# Antibody mutations against an MmcQ/YjbR family protein

The target is an MmcQ/YjbR family DNA-binding protein from Actinocatenispora.

Target sequence: MAGATFEQVRGIALGLPGAEEVSTWGTETVFQVGGKMFAVAAPDEPHATVKSTPDEQASLVARDPDTYAVAPTTGRFGWVRVELARVDPAALRALLVAAWRAAAPRRLTTGYDTEPT

Starting antibody Fv, numbered sequentially along each chain: VH: QVQLVQSGAEVKKPGASVKVSCKASGYTFTNSVMHWVRQAPGQGLEWMGRINPYNVITKYAPRLQDRVTMTRDTSTSTVYMELSSLRSEDTAVYYCARNERLIRSMAYWGQGTTVTVSS VL: DVVMTQSPLSLPVTLGQPASISCKSSQSVLFAPLINRLNWFQQRPGQSPRRLIYEASLRSSGVPDRFSGSGSGTDFTLKISRVEAEDVGVYYCMQDFQYPYTFGQGTRLEIK

Predicted starting complex, target first:
Amino acid sequence: MAGATFEQVRGIALGLPGAEEVSTWGTETVFQVGGKMFAVAAPDEPHATVKSTPDEQASLVARDPDTYAVAPTTGRFGWVRVELARVDPAALRALLVAAWRAAAPRRLTTGYDTEPT
Amino acid sequence: QVQLVQSGAEVKKPGASVKVSCKASGYTFTNSVMHWVRQAPGQGLEWMGRINPYNVITKYAPRLQDRVTMTRDTSTSTVYMELSSLRSEDTAVYYCARNERLIRSMAYWGQGTTVTVSS
Amino acid sequence: DVVMTQSPLSLPVTLGQPASISCKSSQSVLFAPLINRLNWFQQRPGQSPRRLIYEASLRSSGVPDRFSGSGSGTDFTLKISRVEAEDVGVYYCMQDFQYPYTFGQGTRLEIK
Repeated sequence: MAGATFEQVRGIALGLPGAEEVSTWGTETVFQVGGKMFAVAAPDEPHATVKSTPDEQASLVARDPDTYAVAPTTGRFGWVRVELARVDPAALRALLVAAWRAAAPRRLTTGYDTEPT
Repeated sequence: QVQLVQSGAEVKKPGASVKVSCKASGYTFTNSVMHWVRQAPGQGLEWMGRINPYNVITKYAPRLQDRVTMTRDTSTSTVYMELSSLRSEDTAVYYCARNERLIRSMAYWGQGTTVTVSS
Repeated sequence: DVVMTQSPLSLPVTLGQPASISCKSSQSVLFAPLINRLNWFQQRPGQSPRRLIYEASLRSSGVPDRFSGSGSGTDFTLKISRVEAEDVGVYYCMQDFQYPYTFGQGTRLEIK
């Protein structure tokens, strides 16, 4: 199944421990945890930008350049642009969880990893 | 190659409406946001609004929001801008402009459509 | 609304010489660290606008490297290192930080 929505991005991001959204800027929503950004999206934009690593970014773009791209300015730090209409929802979830984990304080990631499924 | 081809020039009377089309080719139509920008004779650029053709979410400049409607037709890869209750100050060249794919910034512009509002 | 103020409004330049255009916003357009929501457009006589710069400093594909953008927050500059005849036109900055998007008044570049 291909394709995801802003509401799915928002739902996944805000479901992660300590995650919050900042929407006071008028155009885009920033998802952050402990004051650190891990994703950016907007209901009226066709893509999301997700924190990753340079290695994972290169892997994603090489495997699926129609869905993933190097983010403009922050791409040198491993951020990746994701075309929501094309991304597999399960892959999107994995990217968002990984982004949150990289940004979150250790106490939140430890609690998340030990939480019963 | 990305191309945006707009409908032809229009002459209208005050109080009428105009609907300008912008036909897109050379990319997946629903993947990029389309904007409308106008330029009155001898004046600068004014952003009118934008539409995401994937989910049809629009944002309009507050000055125009009572009079502007943006729509799209995926079967023809066309975006429309309709401006109602026309006034002489609406005389302008109207441009469609598309964001670059996966980049939040207007990169490709149509050729412009001249709309003249006169008695 | 974010007000974008350009200076100068008229810029006569000798061929081959540098040119510099200032754009100041009434509030910061810094969206995130290093990400300024600031664009530069060129409009040649009789033509549609053309994007030169996005995110304050990133050059669009096909734009010569004599064009550069710099600045952050509220103060931005477009530079042309060596003006050529084809550079005649009006230059606009634009913020896409918050709605409505707004342009500067334009700077008319002319050859002396």

All structures and outcomes here are computed predictions, and none has been checked by experiment.

## Trial 1: light Y54E

Light Y54, a framework residue, rests against target P72. What happens when glutamate replaces the ring?

Result: The variant ranks far lower than the start, with no reliable pose. The proline probably needs a broad, uncharged surface to lie against.

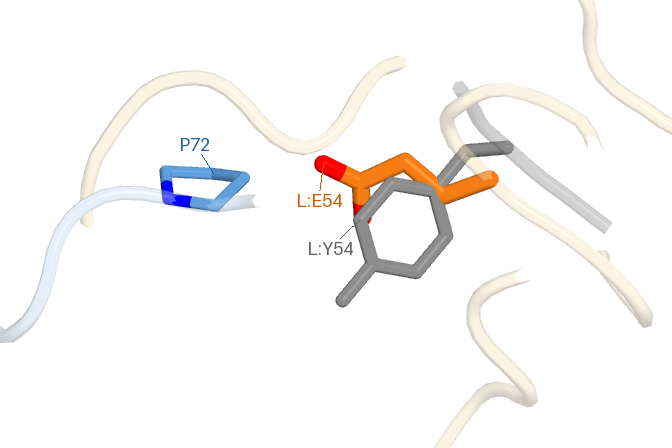
Light Y54E beside target P72, with the old side chain gray, the new one orange and the target blue. Each close-up shows one of several predicted models, with close polar atoms joined by dashes; the description keeps to bonds found in a majority of the models.

## Trial 2: light L58Y

Light L58 in CDR-L2 also touches target P72. How does tyrosine fare here?

Result: Computed binding goes down sharply, and the pose is uncertain. The larger, stiffer side chain may crowd this patch.

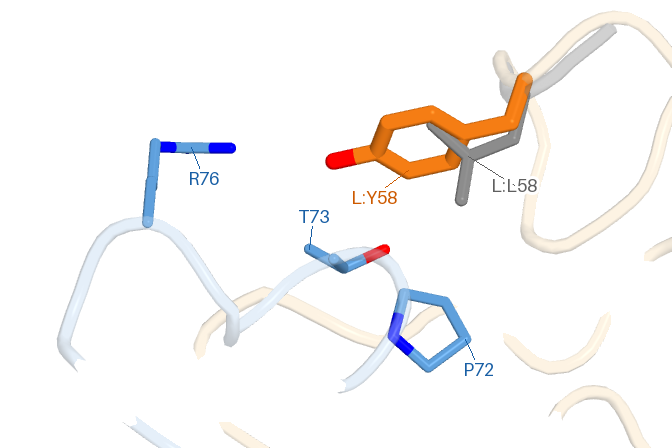
Light L58Y, overlaid on the earlier pose, with target P72, T73 and R76.

## Trial 3: light I35L

Light I35 in CDR-L1 lies against target T73 and T74. Does moving its branch point matter?

Result: The mutation is predicted to be tolerated, and the start remains the running best. Leucine keeps target T73 but loses T74, while heavy N52 and R104 lose their packing with target D44 and T27. A similar hydrophobic shape seems sufficient.

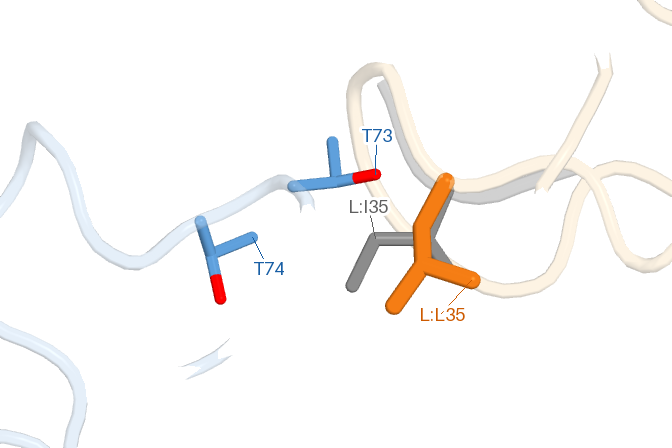
Light I35L with target T73 and T74.

## Trial 4: heavy R101S

Heavy R101 in CDR-H3 leans on target D66, hydrogen-bonds to its backbone and forms a salt bridge with target E83. Can serine take its place?

Result: The change is predicted to be very damaging and gives no dependable pose. Serine is uncharged and probably too short to reach these partners.

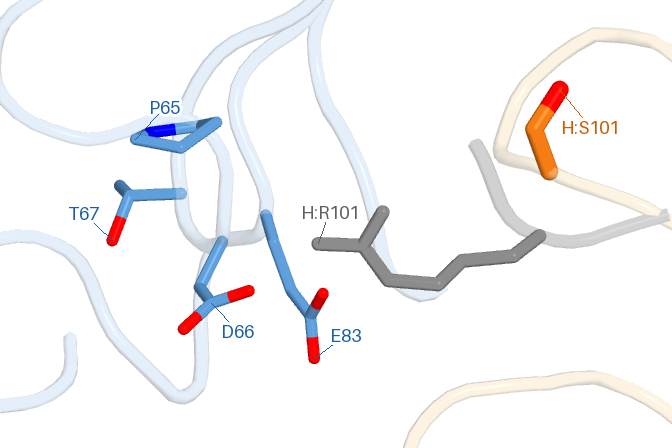
Heavy R101S, overlaid on the earlier pose, with target P65, D66, T67 and E83.

## Trial 5: heavy Y54R

Heavy Y54 in CDR-H2 sits against target A85. What does arginine do here?

Result: It ranks higher and becomes the running best. Arginine keeps the contact with target A85 and adds a hydrogen bond to the backbone of target A4, which may explain the gain.

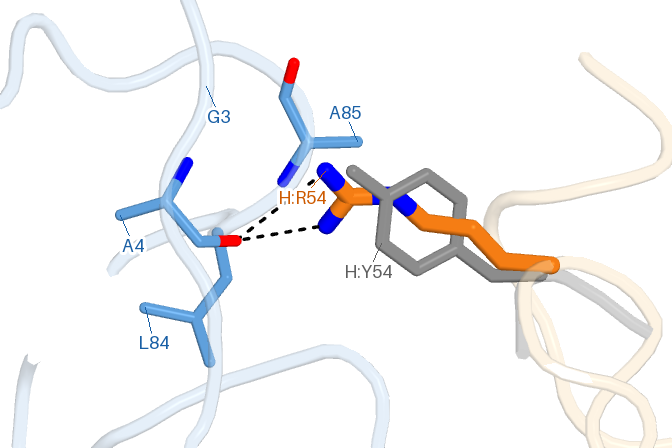
Heavy Y54R with target G3, A4, L84 and A85.

## Trial 6: heavy S32K

Heavy S32 in CDR-H1 has no lasting contact with the target. What comes of a long, positive lysine?

Result: Computed binding falls steeply, and the pose is unreliable. No lost serine contact explains this; lysine may disturb the loop's shape.

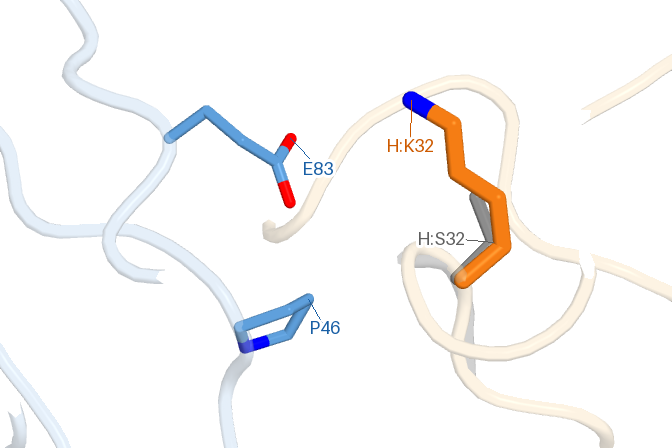
Heavy S32K, overlaid on the earlier pose, with target P46 and E83.

## Trial 7: heavy N52I

In the running best, heavy N52 in CDR-H2 only grazes target D44, E45 and P46. How does hydrophobic isoleucine compare?

Result: It ranks far lower and cannot be placed with confidence. A branched, nonpolar group may fit poorly beside this acidic loop.

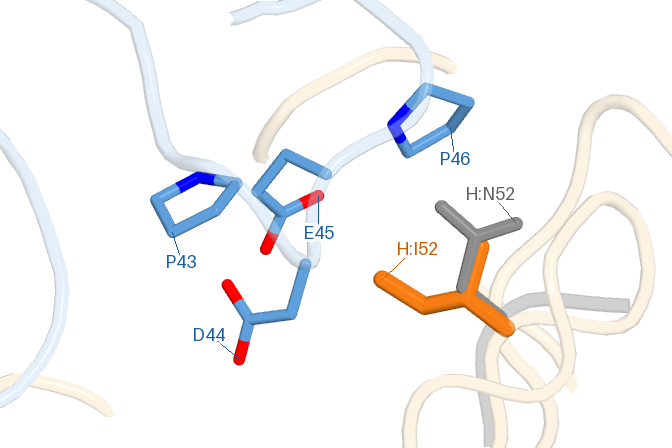
Heavy N52I, overlaid on the earlier pose, with target P43 through P46.

## Trial 8: light E55Y

Light E55 in CDR-L2 touches target P72, hydrogen-bonds to the side chain and backbone of target T73, and pairs with the charge of target R81. What if it becomes tyrosine?

Result: The mutation is predicted to be severely damaging, leaving the pose in doubt. A bulky, neutral ring probably cannot reproduce the carboxylate's polar network.

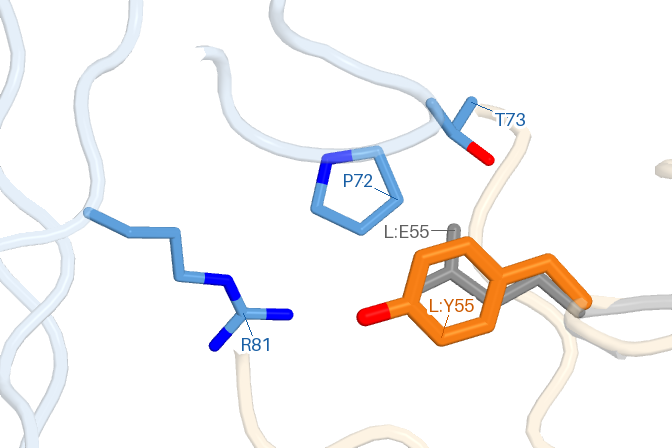
Light E55Y, overlaid on the earlier pose, with target P72, T73 and R81.

## Trial 9: heavy R101P

Heavy R101 now hydrogen-bonds to the backbone of target P65 and D66. What is the effect of proline?

Result: The variant ranks far lower, without a trustworthy pose. Like serine, proline lacks arginine's reach and charge, the likely shared cause. It may also bend the loop.

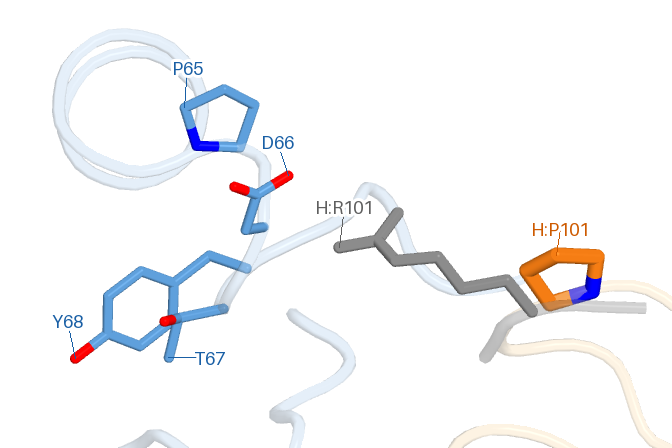
Heavy R101P with target P65 through Y68.

## Trial 10: heavy R50N

Heavy R50 in CDR-H2 hydrogen-bonds to the backbone of target D44 and forms a salt bridge with target E45. Does asparagine suit this site?

Result: Computed binding goes far down, and no reliable pose emerges. The short, neutral amide presumably cannot replace arginine against the acidic loop.

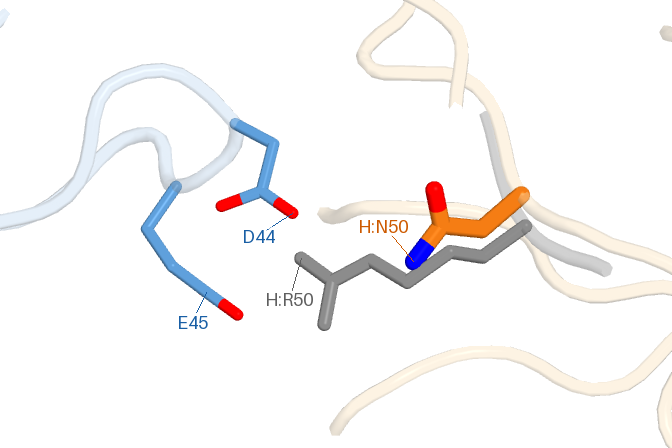
Heavy R50N with target D44 and E45.

## Trial 11: heavy I103V

Heavy I103 in CDR-H3 rests on target P72. What follows from trimming it by one carbon?

Result: The variant ranks about level, so the running best keeps isoleucine. Valine still meets target P72, suggesting that the extra carbon contributes little.

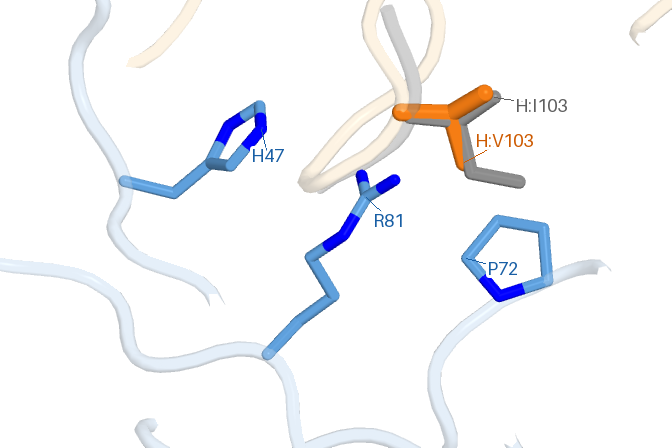
Heavy I103V with target H47, P72 and R81.

## Trial 12: heavy N52E

Heavy N52 brushes target D44, E45 and P46. How does glutamate do in its place?

Result: It is predicted to be highly damaging, with an uncertain pose. Repulsion from the target's acids may contribute, but isoleucine also ranks far lower, so the site seems to need asparagine's compact, polar shape.

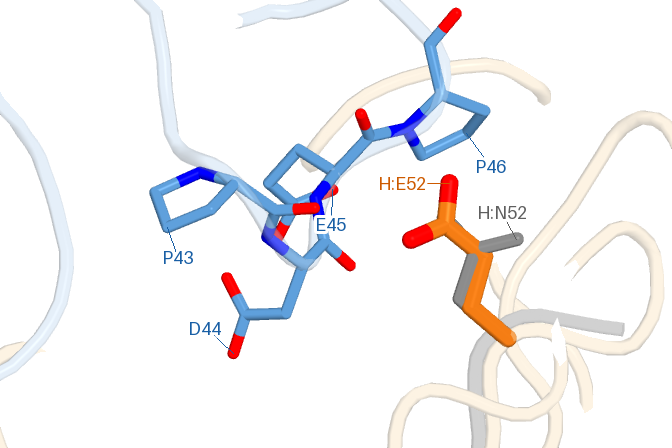
Heavy N52E, overlaid on the earlier pose, with target P43 through P46.

## Trial 13: heavy L102F

Heavy L102 in CDR-H3 contacts target H47, A69 and E83, and its backbone hydrogen-bonds to target R81. What does an aromatic ring change?

Result: Computed binding goes up greatly, making this the running best. Phenylalanine keeps those contacts, reaches target T67 and Y68, and adds a hydrogen bond from its backbone to target H47. The ring probably fills this surface more completely.

Nearby, heavy R101 trades its bond to target P65 for a salt bridge with target D66, and approaches the like charge of target R86. Heavy I103 loosens from target P72, and light E55 loses its salt bridge with target R81.

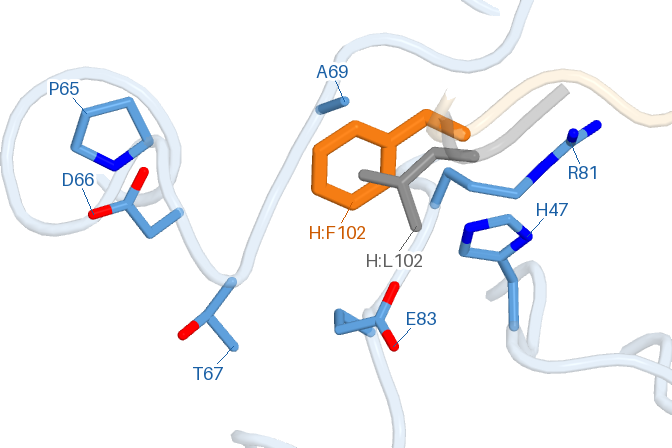
Heavy L102F with target H47, P65, D66, T67, A69, R81 and E83.

## Trial 14: heavy I103D

Heavy I103 now only skims target H47, P72 and R81. What does a negative charge do near that arginine?

Result: The variant ranks lower. Aspartate grazes target H47 and R81 without forming a salt bridge. Heavy F102 loses its bond to target H47 and its contact with target Y68, and heavy R104 loses its packing with target E45. Since valine is tolerated, a nonpolar residue may help seat the loop.

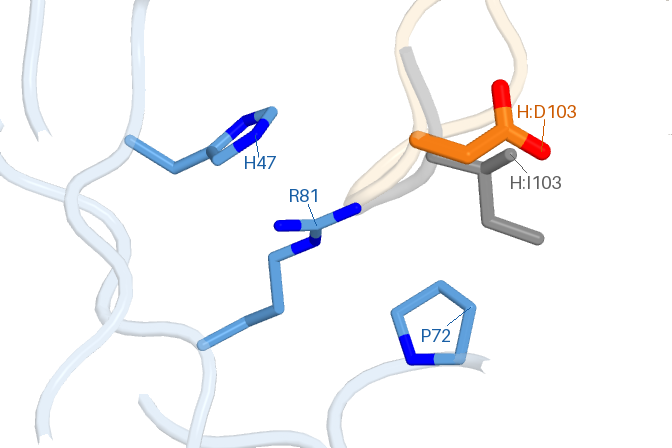
Heavy I103D with target H47, P72 and R81.

## Trial 15: light P33G

Light P33 in CDR-L1 makes no consistent target contact. What happens when rigid proline becomes flexible glycine?

Result: The mutation is predicted to be advantageous and joins the running best. Glycine only brushes target W25, too little to explain the gain. Light L34 shifts from target F77 to T74, while target E83 regains a hydrogen bond from heavy N31 and a salt bridge with heavy R101. A freer loop may let the interface settle.

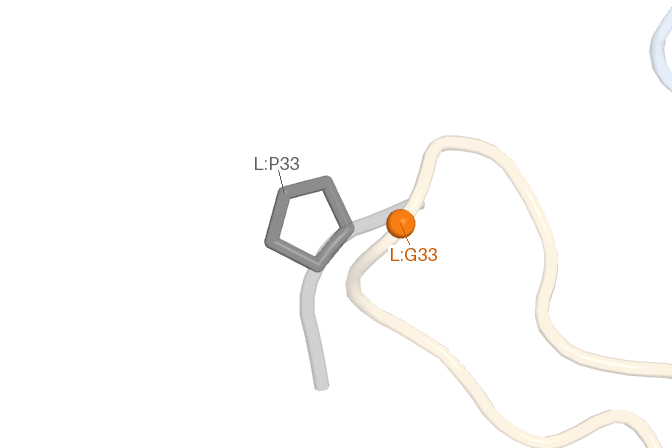
Light P33G, with no target residue near enough to draw.

## Trial 16: heavy R50N

Heavy R50 still engages the backbone of target D44 and the charge of target E45. How does asparagine fare with heavy F102 and light G33 present?

Result: It again ranks far lower, with no dependable pose. Gains elsewhere apparently cannot compensate for losing this arginine.

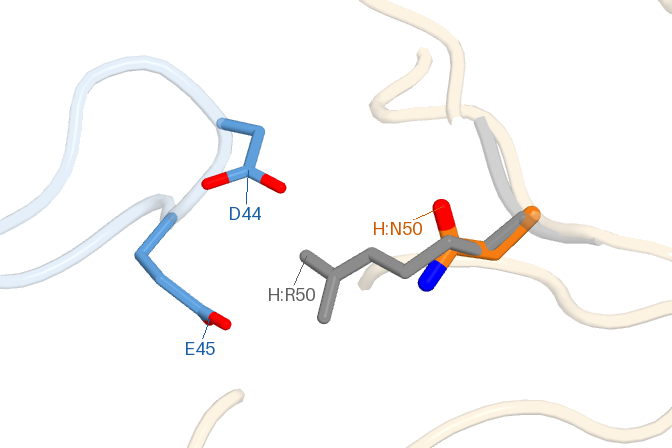
Heavy R50N, overlaid on the earlier pose, with target D44 and E45.

## Trial 17: heavy N52E

Heavy N52 remains in faint contact with target D44, E45 and P46. What does glutamate do in this background?

Result: Once more, computed binding drops sharply and the pose is unreliable. The preference for asparagine appears to be local.

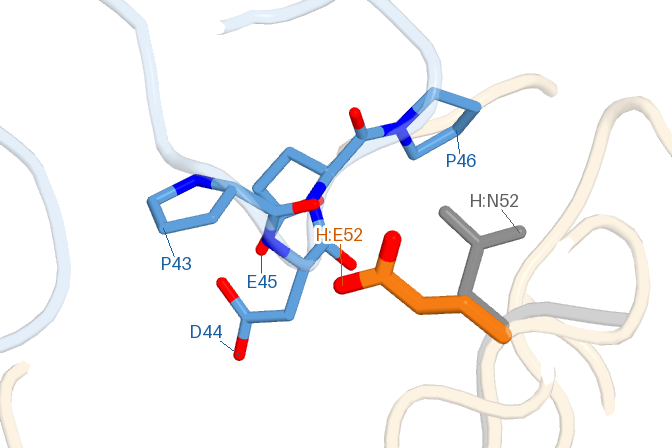
Heavy N52E, overlaid on the earlier pose, with target P43 through P46.

## The overall best

The best design carries heavy Y54R, heavy L102F and light P33G. It ranks far higher than the start, and its interface is predicted with confidence.

Final sequence: VH: QVQLVQSGAEVKKPGASVKVSCKASGYTFTNSVMHWVRQAPGQGLEWMGRINPRNVITKYAPRLQDRVTMTRDTSTSTVYMELSSLRSEDTAVYYCARNERFIRSMAYWGQGTTVTVSS VL: DVVMTQSPLSLPVTLGQPASISCKSSQSVLFAGLINRLNWFQQRPGQSPRRLIYEASLRSSGVPDRFSGSGSGTDFTLKISRVEAEDVGVYYCMQDFQYPYTFGQGTRLEIK

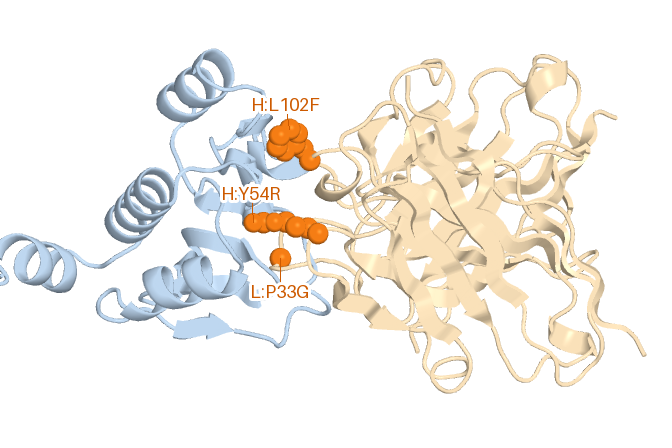
The final complex, with the target pale blue, the binder pale orange and the changed side chains as orange spheres.

## What this target wants from a binder

On the heavy chain, the predictions favor phenylalanine at 102, spread across target T67, Y68, A69, R81 and E83. They also favor arginine at 50 for target D44 and E45, at 101 for target D66 and E83, and at 54 for the backbone of target A4. Heavy 103 does best when nonpolar.

On the light chain, they favor aromatic Y54 and aliphatic L58 against target P72, with acidic E55 bonding to target T73. Light 35 accepts isoleucine or leucine, and light 33 prefers glycine to proline. Heavy R104 and light F31, R37, F97 and Y99 also contact the target's W25 to E28 loop, though no trial tests them.

The predictions argue against replacing heavy R50 or R101 with short, neutral residues, putting an acid at light 54 or heavy 103, or putting tyrosine at light 55 or 58. They also favor keeping heavy S32 and N52 small and polar: a residue with little target contact is not necessarily free to change.